# Editing a nanobody against a BON domain-containing protein

The target was a BON domain-containing protein, or possibly one domain of it. The site combined a helix face, carrying both acidic and hydrophobic side chains, with the loop and strand that followed it.

Target sequence: MVFKPQRFHDEKPVVELEHDNQESLETAVARQLAISQGIDASRISVTASGTTIFLSGSLLDEGEIDRAIEIVLAVPGVEKITHDLQVG

Starting nanobody (VHH, 118 residues): QVQLQESGGGLVQPGGSLRLSCAASGFTVRDDMMSWVRQAPGEGREWVSSIRARGNREYYADSVKGRFTIARDNVKNTLYLLMDSLKSDDTAVYYCARISEVTGELSWGQGTQVTVSS

In silico complex, binder last:
Amino acid sequence: MVFKPQRFHDEKPVVELEHDNQESLETAVARQLAISQGIDASRISVTASGTTIFLSGSLLDEGEIDRAIEIVLAVPGVEKITHDLQVG
Amino acid sequence: QVQLQESGGGLVQPGGSLRLSCAASGFTVRDDMMSWVRQAPGEGREWVSSIRARGNREYYADSVKGRFTIARDNVKNTLYLLMDSLKSDDTAVYYCARISEVTGELSWGQGTQVTVSS
Repeated sequence: MVFKPQRFHDEKPVVELEHDNQESLETAVARQLAISQGIDASRISVTASGTTIFLSGSLLDEGEIDRAIEIVLAVPGVEKITHDLQVG
Repeated sequence: QVQLQESGGGLVQPGGSLRLSCAASGFTVRDDMMSWVRQAPGEGREWVSSIRARGNREYYADSVKGRFTIARDNVKNTLYLLMDSLKSDDTAVYYCARISEVTGELSWGQGTQVTVSS
């Protein structure tokens, strides 16, 4: 059973500042995937290069792939999302 | 150049309805993943709804499922959010977002304010 997507922890989309005391973009994305409902993130790897996020690994179905993208798009600081996610 | 312009926000009473629009240029809304995201004062961003470029699949946050409908008009190159049965908890700035299916680039509009108050 999966609950609704959680609220995001970071600031509004228009925030472009980096904070030394905040977690890295890669870690923020990984955490949001891990705590979000609707996907099993245990088999997903997150790599950040600047503001570009790359997701790899596997999910249960194509709907979960779309769900992962939805979670990532809402993390402040993400400007580009690419992936090589497989079903199975 | 990609541009997204939201409109249609406003003040509405609980139980009311609004239709938000997101006029797009620089890309075709049919071809990309389009989303609505909202942010209430003092809170983080909350994903609301998405429509997938392929398969025309629509996704909704559980908090809005059954009340909100995402739609697109490919002739006008415009994304819509039809909001019914509005509650005070729906008060937020609503943003239109686009993810390029080719490059993965994420683009945002400037937002439109929705206020649900008696």

Numbering ran sequentially along each chain, without an antibody scheme. The target's helix presented E62, D66 and E70 alongside I69, L73 and A74, while V78 and E79 led into the strand residues K80, I81 and T82. All structures were computer models, and each effect on binding was predicted from them, not measured.

## Round 1: S50K

Binder S50, in CDR2, lay against target E70 and was changed to lysine. The variant ranked lower, so the starting design remained the baseline. No reliable binding pose emerged. Although lysine could in principle pair with glutamate, it may have been too long for this spot.

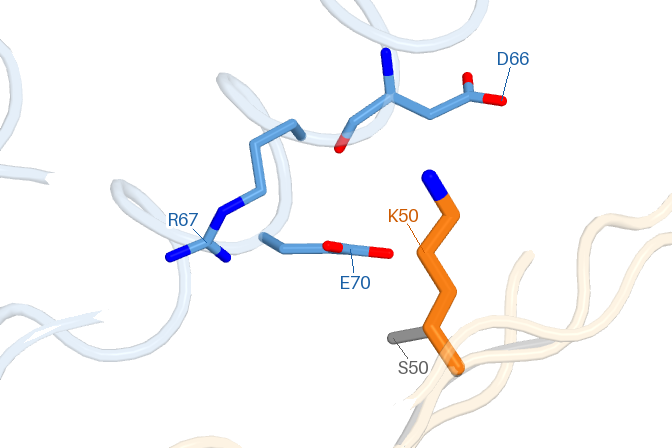
S50K laid onto the earlier pose, with the old side chain gray, the new one orange and target D66, R67 and E70 blue. These views use one predicted model apiece and draw its polar contacts as dashes; the text goes by what most predictions agree on, which may be fewer bonds.

## Round 2: G104R

Arginine replaced G104 in CDR3, whose backbone hydrogen-bonded to that of target I81. Predicted affinity was lower, and the edit was dropped. The binder could not be placed with confidence, perhaps because such close backbone pairing left little room for a side chain.

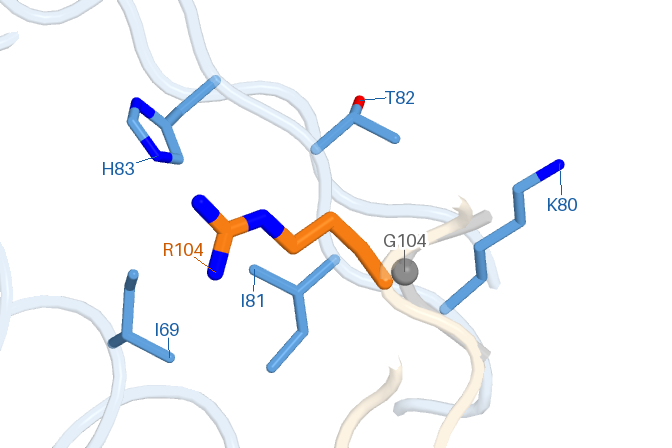
G104R laid onto the earlier pose, with target I69, K80, I81, T82 and H83.

## Round 3: I99L

I99 in CDR3, which rested on target L73, was exchanged for its isomer leucine. The variant was predicted to bind more tightly and became the baseline. L99 contacted target I81 instead. Moving the branch point outward probably let the side chain fit better against this hydrophobic strand residue.

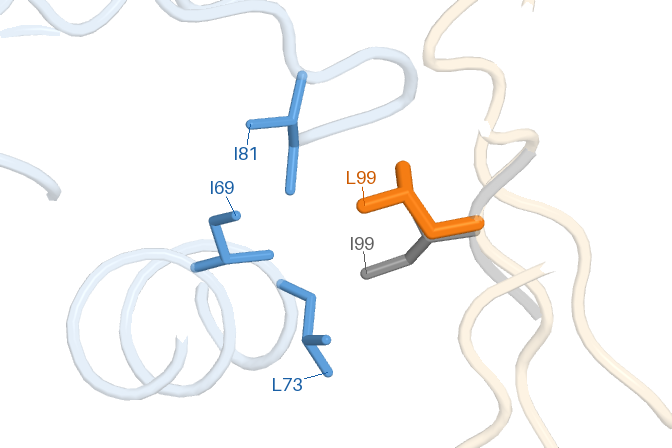
I99L with target I69, L73 and I81.

## Round 4: M33F

M33 in CDR1 had touched target E70 at the start and now touched I69. With phenylalanine there, predicted affinity was higher, and the edit joined I99L in the baseline. The ring spread across target D66, I69, E70 and L73, while binder R52 regained a salt bridge to target E62. A broad, rigid ring likely covered the helix face better than flexible methionine.

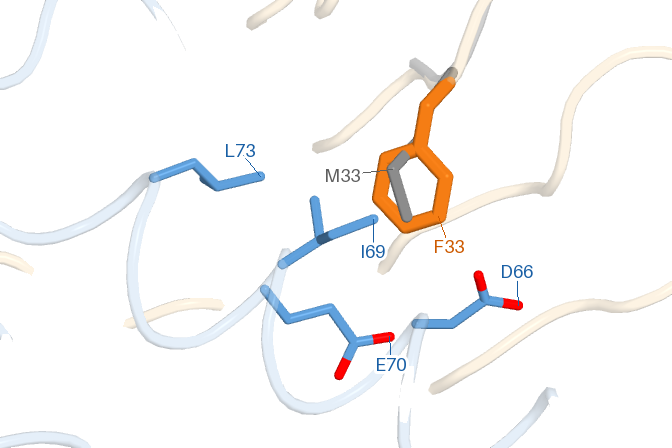
M33F with target D66, I69, E70 and L73.

## Round 5: S35T and E105D

S35 in CDR1, in contact with target L73, became threonine, and E105 in CDR3, which grazed target E79 and K80, became aspartate. The pair ranked lower and was not kept. T35 still met L73, and D105 formed a salt bridge with K80. Binder S50 also gained a hydrogen bond to target E70, and binder Y59 a contact with target G63. These gains did not explain the decline, and neither edit could be singled out.

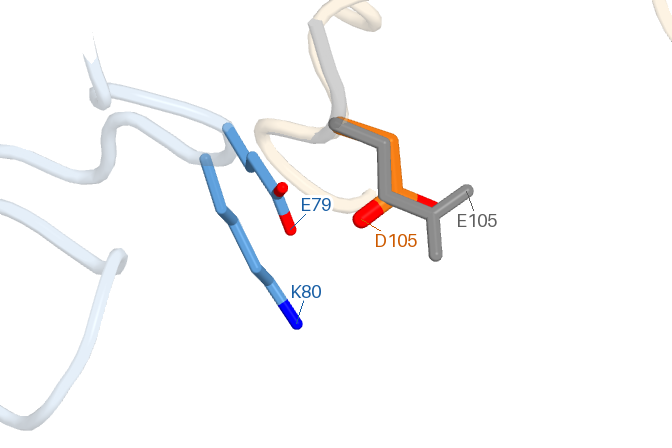
E105D with target E79 and K80.

## Round 6: T28N

T28 in CDR1, which had no consistent contact with the target, became asparagine. Predicted affinity was essentially unchanged, and the baseline kept threonine. N28 also stayed off the interface, which probably made the polar swap unimportant.

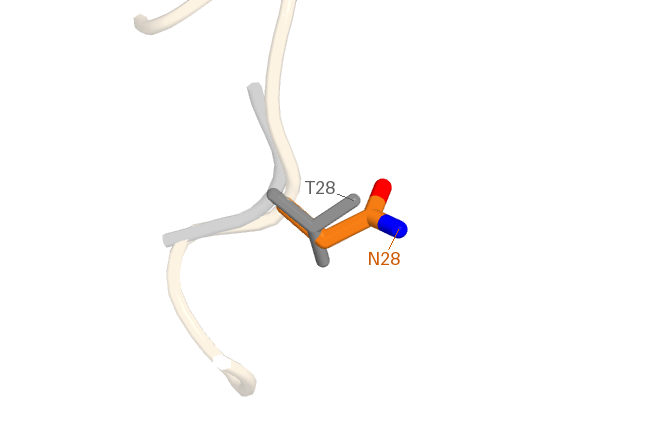
T28N, with no target residue near enough to draw.

## Round 7: F33I

Isoleucine replaced binder F33, the ring lying over target D66, I69, E70 and L73. The variant was predicted to bind far more weakly, so F33 stayed. The model found no dependable pose. Hydrophobicity alone appeared insufficient, as a shorter, branched side chain probably could not cover the same surface.

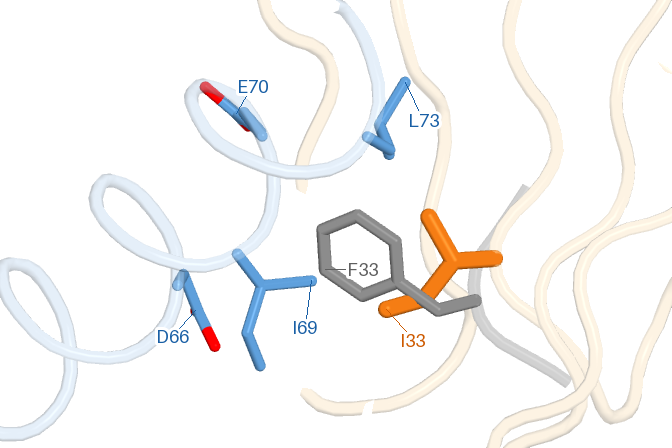
F33I with target D66, I69, E70 and L73.

## Round 8: T103Q

T103 in CDR3 only brushed target K80 and T82. With glutamine in its place the design ranked lower, and threonine was retained. Q103 made the same faint contacts, and binder R57 gained a salt bridge to target E62. The contacts left the result unexplained.

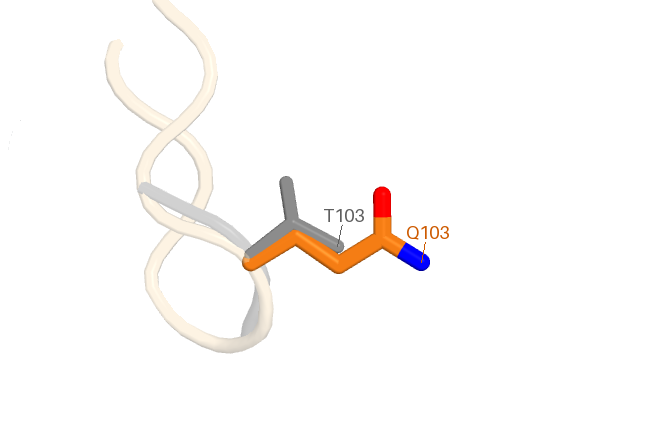
T103Q, with no target residue close enough to show.

## Round 9: R52Q and T103I

R52 in CDR2, which formed salt bridges with target E62 and D66, became glutamine. Binder T103, at the edge of target K80 and T82, became isoleucine. Predicted affinity was lower, and both edits were discarded. The binder took a different pose, in which neither new residue held a lasting contact. Losing the positive charge beside the acidic patch was a plausible cause, though the edits were not tested apart.

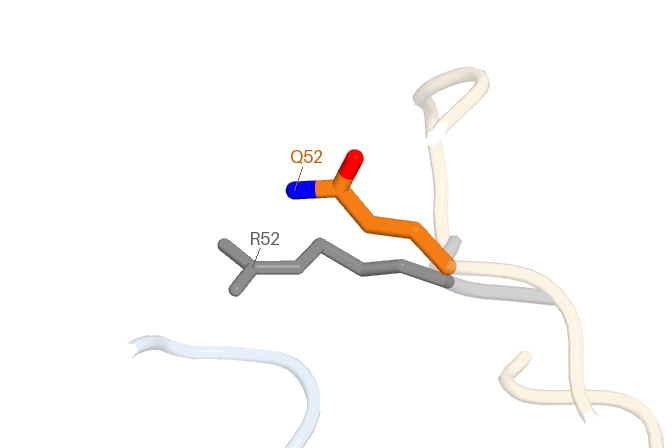
R52Q, with the old binder laid onto the new pose and no target residue near enough to draw.

## Round 10: F33K and L106D

Lysine replaced binder F33, which covered the target helix. Aspartate replaced L106 in CDR3, which nestled against target L73, V78 and E79 and shared a backbone hydrogen bond with E79. The variant ranked far lower, leaving the baseline intact. Its pose was uncertain. Putting charges into largely hydrophobic contacts was probably costly, but each edit's share was unknown.

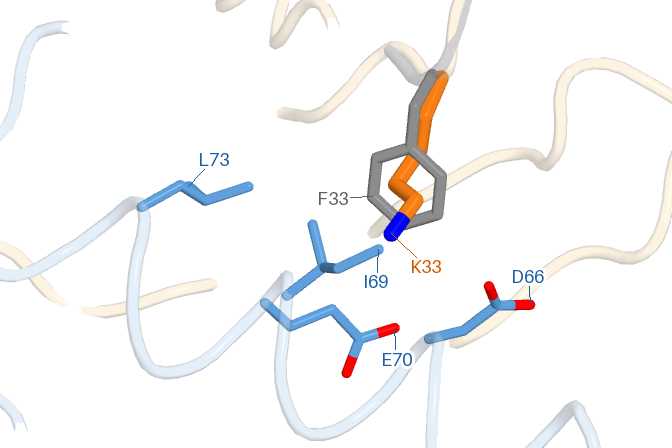
F33K laid onto the earlier pose, with target D66, I69, E70 and L73.

## Round 11: S50V

Binder S50, only lightly touching target E70 in this baseline, became valine. Predicted affinity was far lower, and serine stayed. V50 pressed against E70 and binder S35 gained a hydrogen bond to it, but binder Y59 lost its hydrogen bond to target D66. Together with S50K, this suggested that extra bulk here disturbed the neighboring polar contacts.

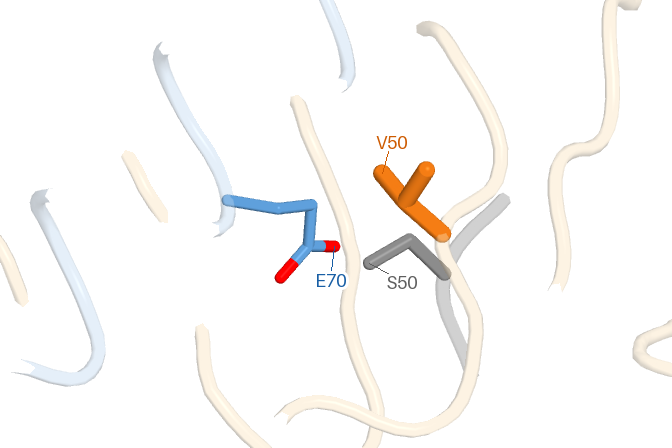
S50V with target E70.

## Round 12: G104V

Valine replaced binder G104, the backbone partner of target I81. The variant was predicted to bind much more weakly and was set aside. As with arginine, no trustworthy pose resulted. Two such different replacements pointed to a need for glycine's small size or backbone freedom.

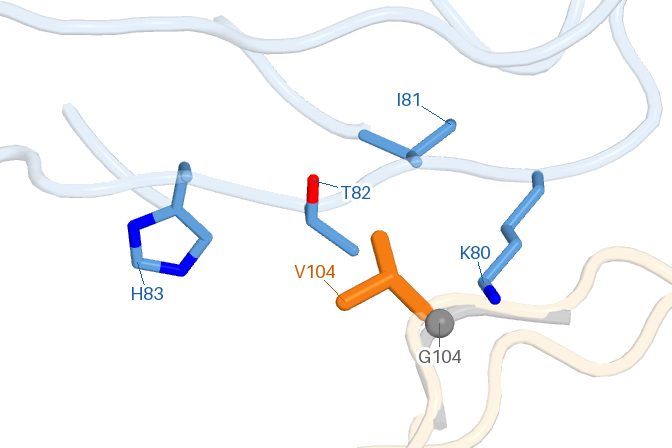
G104V laid onto the earlier pose, with target K80, I81, T82 and H83.

## Round 13: L106N

Binder L106, seated against target L73, V78 and E79, became asparagine. The design ranked far lower, and leucine was kept. The model could not settle on a placement. Because asparagine is fairly close in size but polar, the likely loss was hydrophobic packing, which may also have supported the backbone bond to E79.

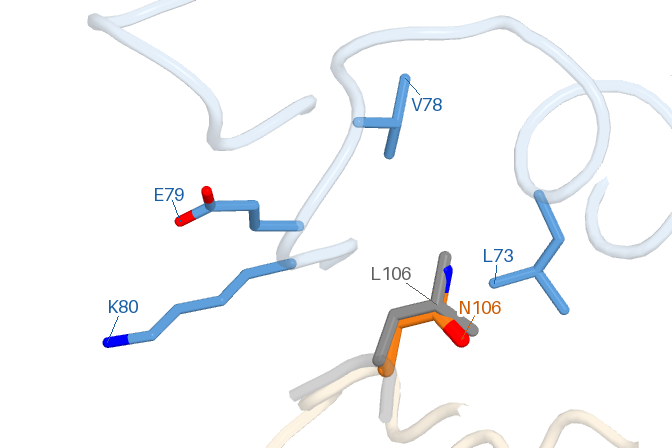
L106N with target L73, V78, E79 and K80.

## Round 14: R52H

Histidine replaced binder R52, which paired with target E62 and D66. The variant was predicted to bind more weakly and was not carried forward. H52 still touched D66 but formed neither salt bridge. Shorter and mostly uncharged, it probably suited the acidic patch less well.

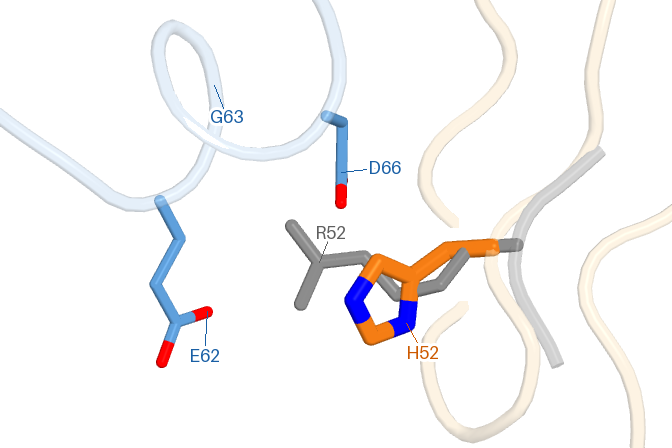
R52H with target E62, G63 and D66.

## Round 15: A53P and G55T

A53 and G55 in CDR2, neither in regular contact with the target, became proline and threonine. Predicted affinity was higher, and both edits entered the baseline. The new residues also stayed off the target, so direct contacts offered no explanation. They may have stiffened the loop carrying R52, but neither could be credited alone.

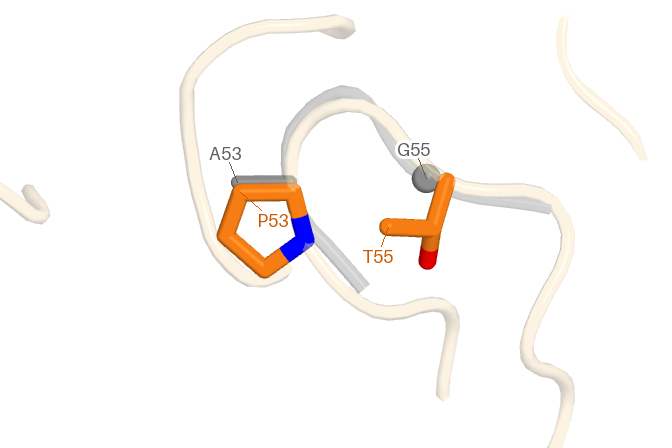
A53P and G55T, with no target residue close enough to show.

## Round 16: S50D and R52Y

Binder S50, resting on target E70, became aspartate. Binder R52, now lying against target E62 and salt-bridged to D66, became tyrosine. The variant ranked far lower, and the baseline stood. No convincing pose was found. Adding a negative charge while removing a positive one probably clashed with the acidic helix, although added bulk could also have mattered and the edits' effects could not be separated.

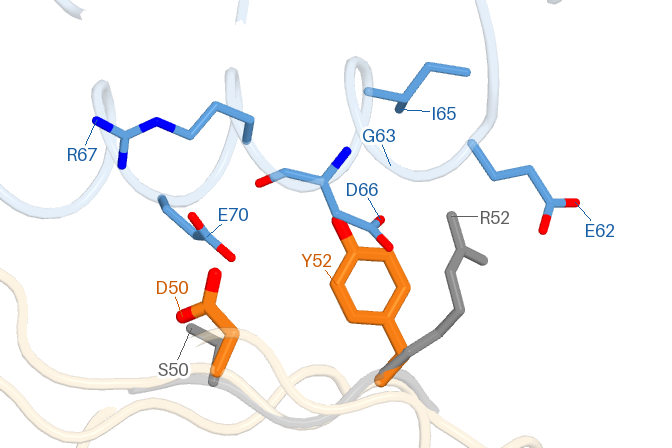
S50D and R52Y laid onto the earlier pose, with target E62, G63, I65, D66, R67 and E70.

## The design with M33F, A53P, G55T and I99L

The best design was the baseline set in round 15. It was predicted to bind far more tightly than the starting nanobody, and its interface was modelled with confidence.

Final sequence: QVQLQESGGGLVQPGGSLRLSCAASGFTVRDDFMSWVRQAPGEGREWVSSIRPRTNREYYADSVKGRFTIARDNVKNTLYLLMDSLKSDDTAVYYCARLSEVTGELSWGQGTQVTVSS

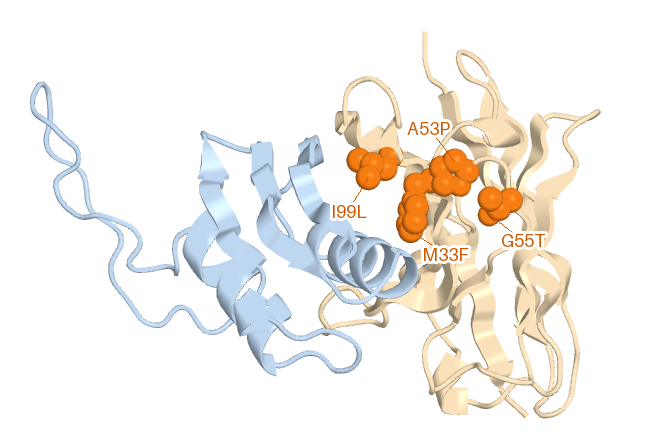
The whole final complex, with the target pale blue, the binder pale orange and the side chains changed by M33F, A53P, G55T and I99L as orange spheres.

## What the predictions favored

Along the target's helix, the predictions favored an aromatic ring at binder position 33, lying over D66, I69 and E70. They also favored a long, positive arginine at binder 52 facing target E62 and D66, and a small serine at binder 50 beside target E70. Binder W47, Y59 and W108 added helix contacts but were never varied.

Along the target's loop and strand, they favored leucine at binder 99 against I81, and leucine at binder 106 against V78, E79 and the helix residue L73. Glycine was preferred at binder 104, where the backbone paired with target I81. Away from the interface, binder P53 and T55 were favored as a pair.

The changes to avoid in the binder were extra bulk at 50 or 104, loss of the ring at 33 or the charge at 52, and polar side chains at 106. A new salt bridge or hydrogen bond did not guarantee higher predicted affinity, since several variants gained one and still ranked lower.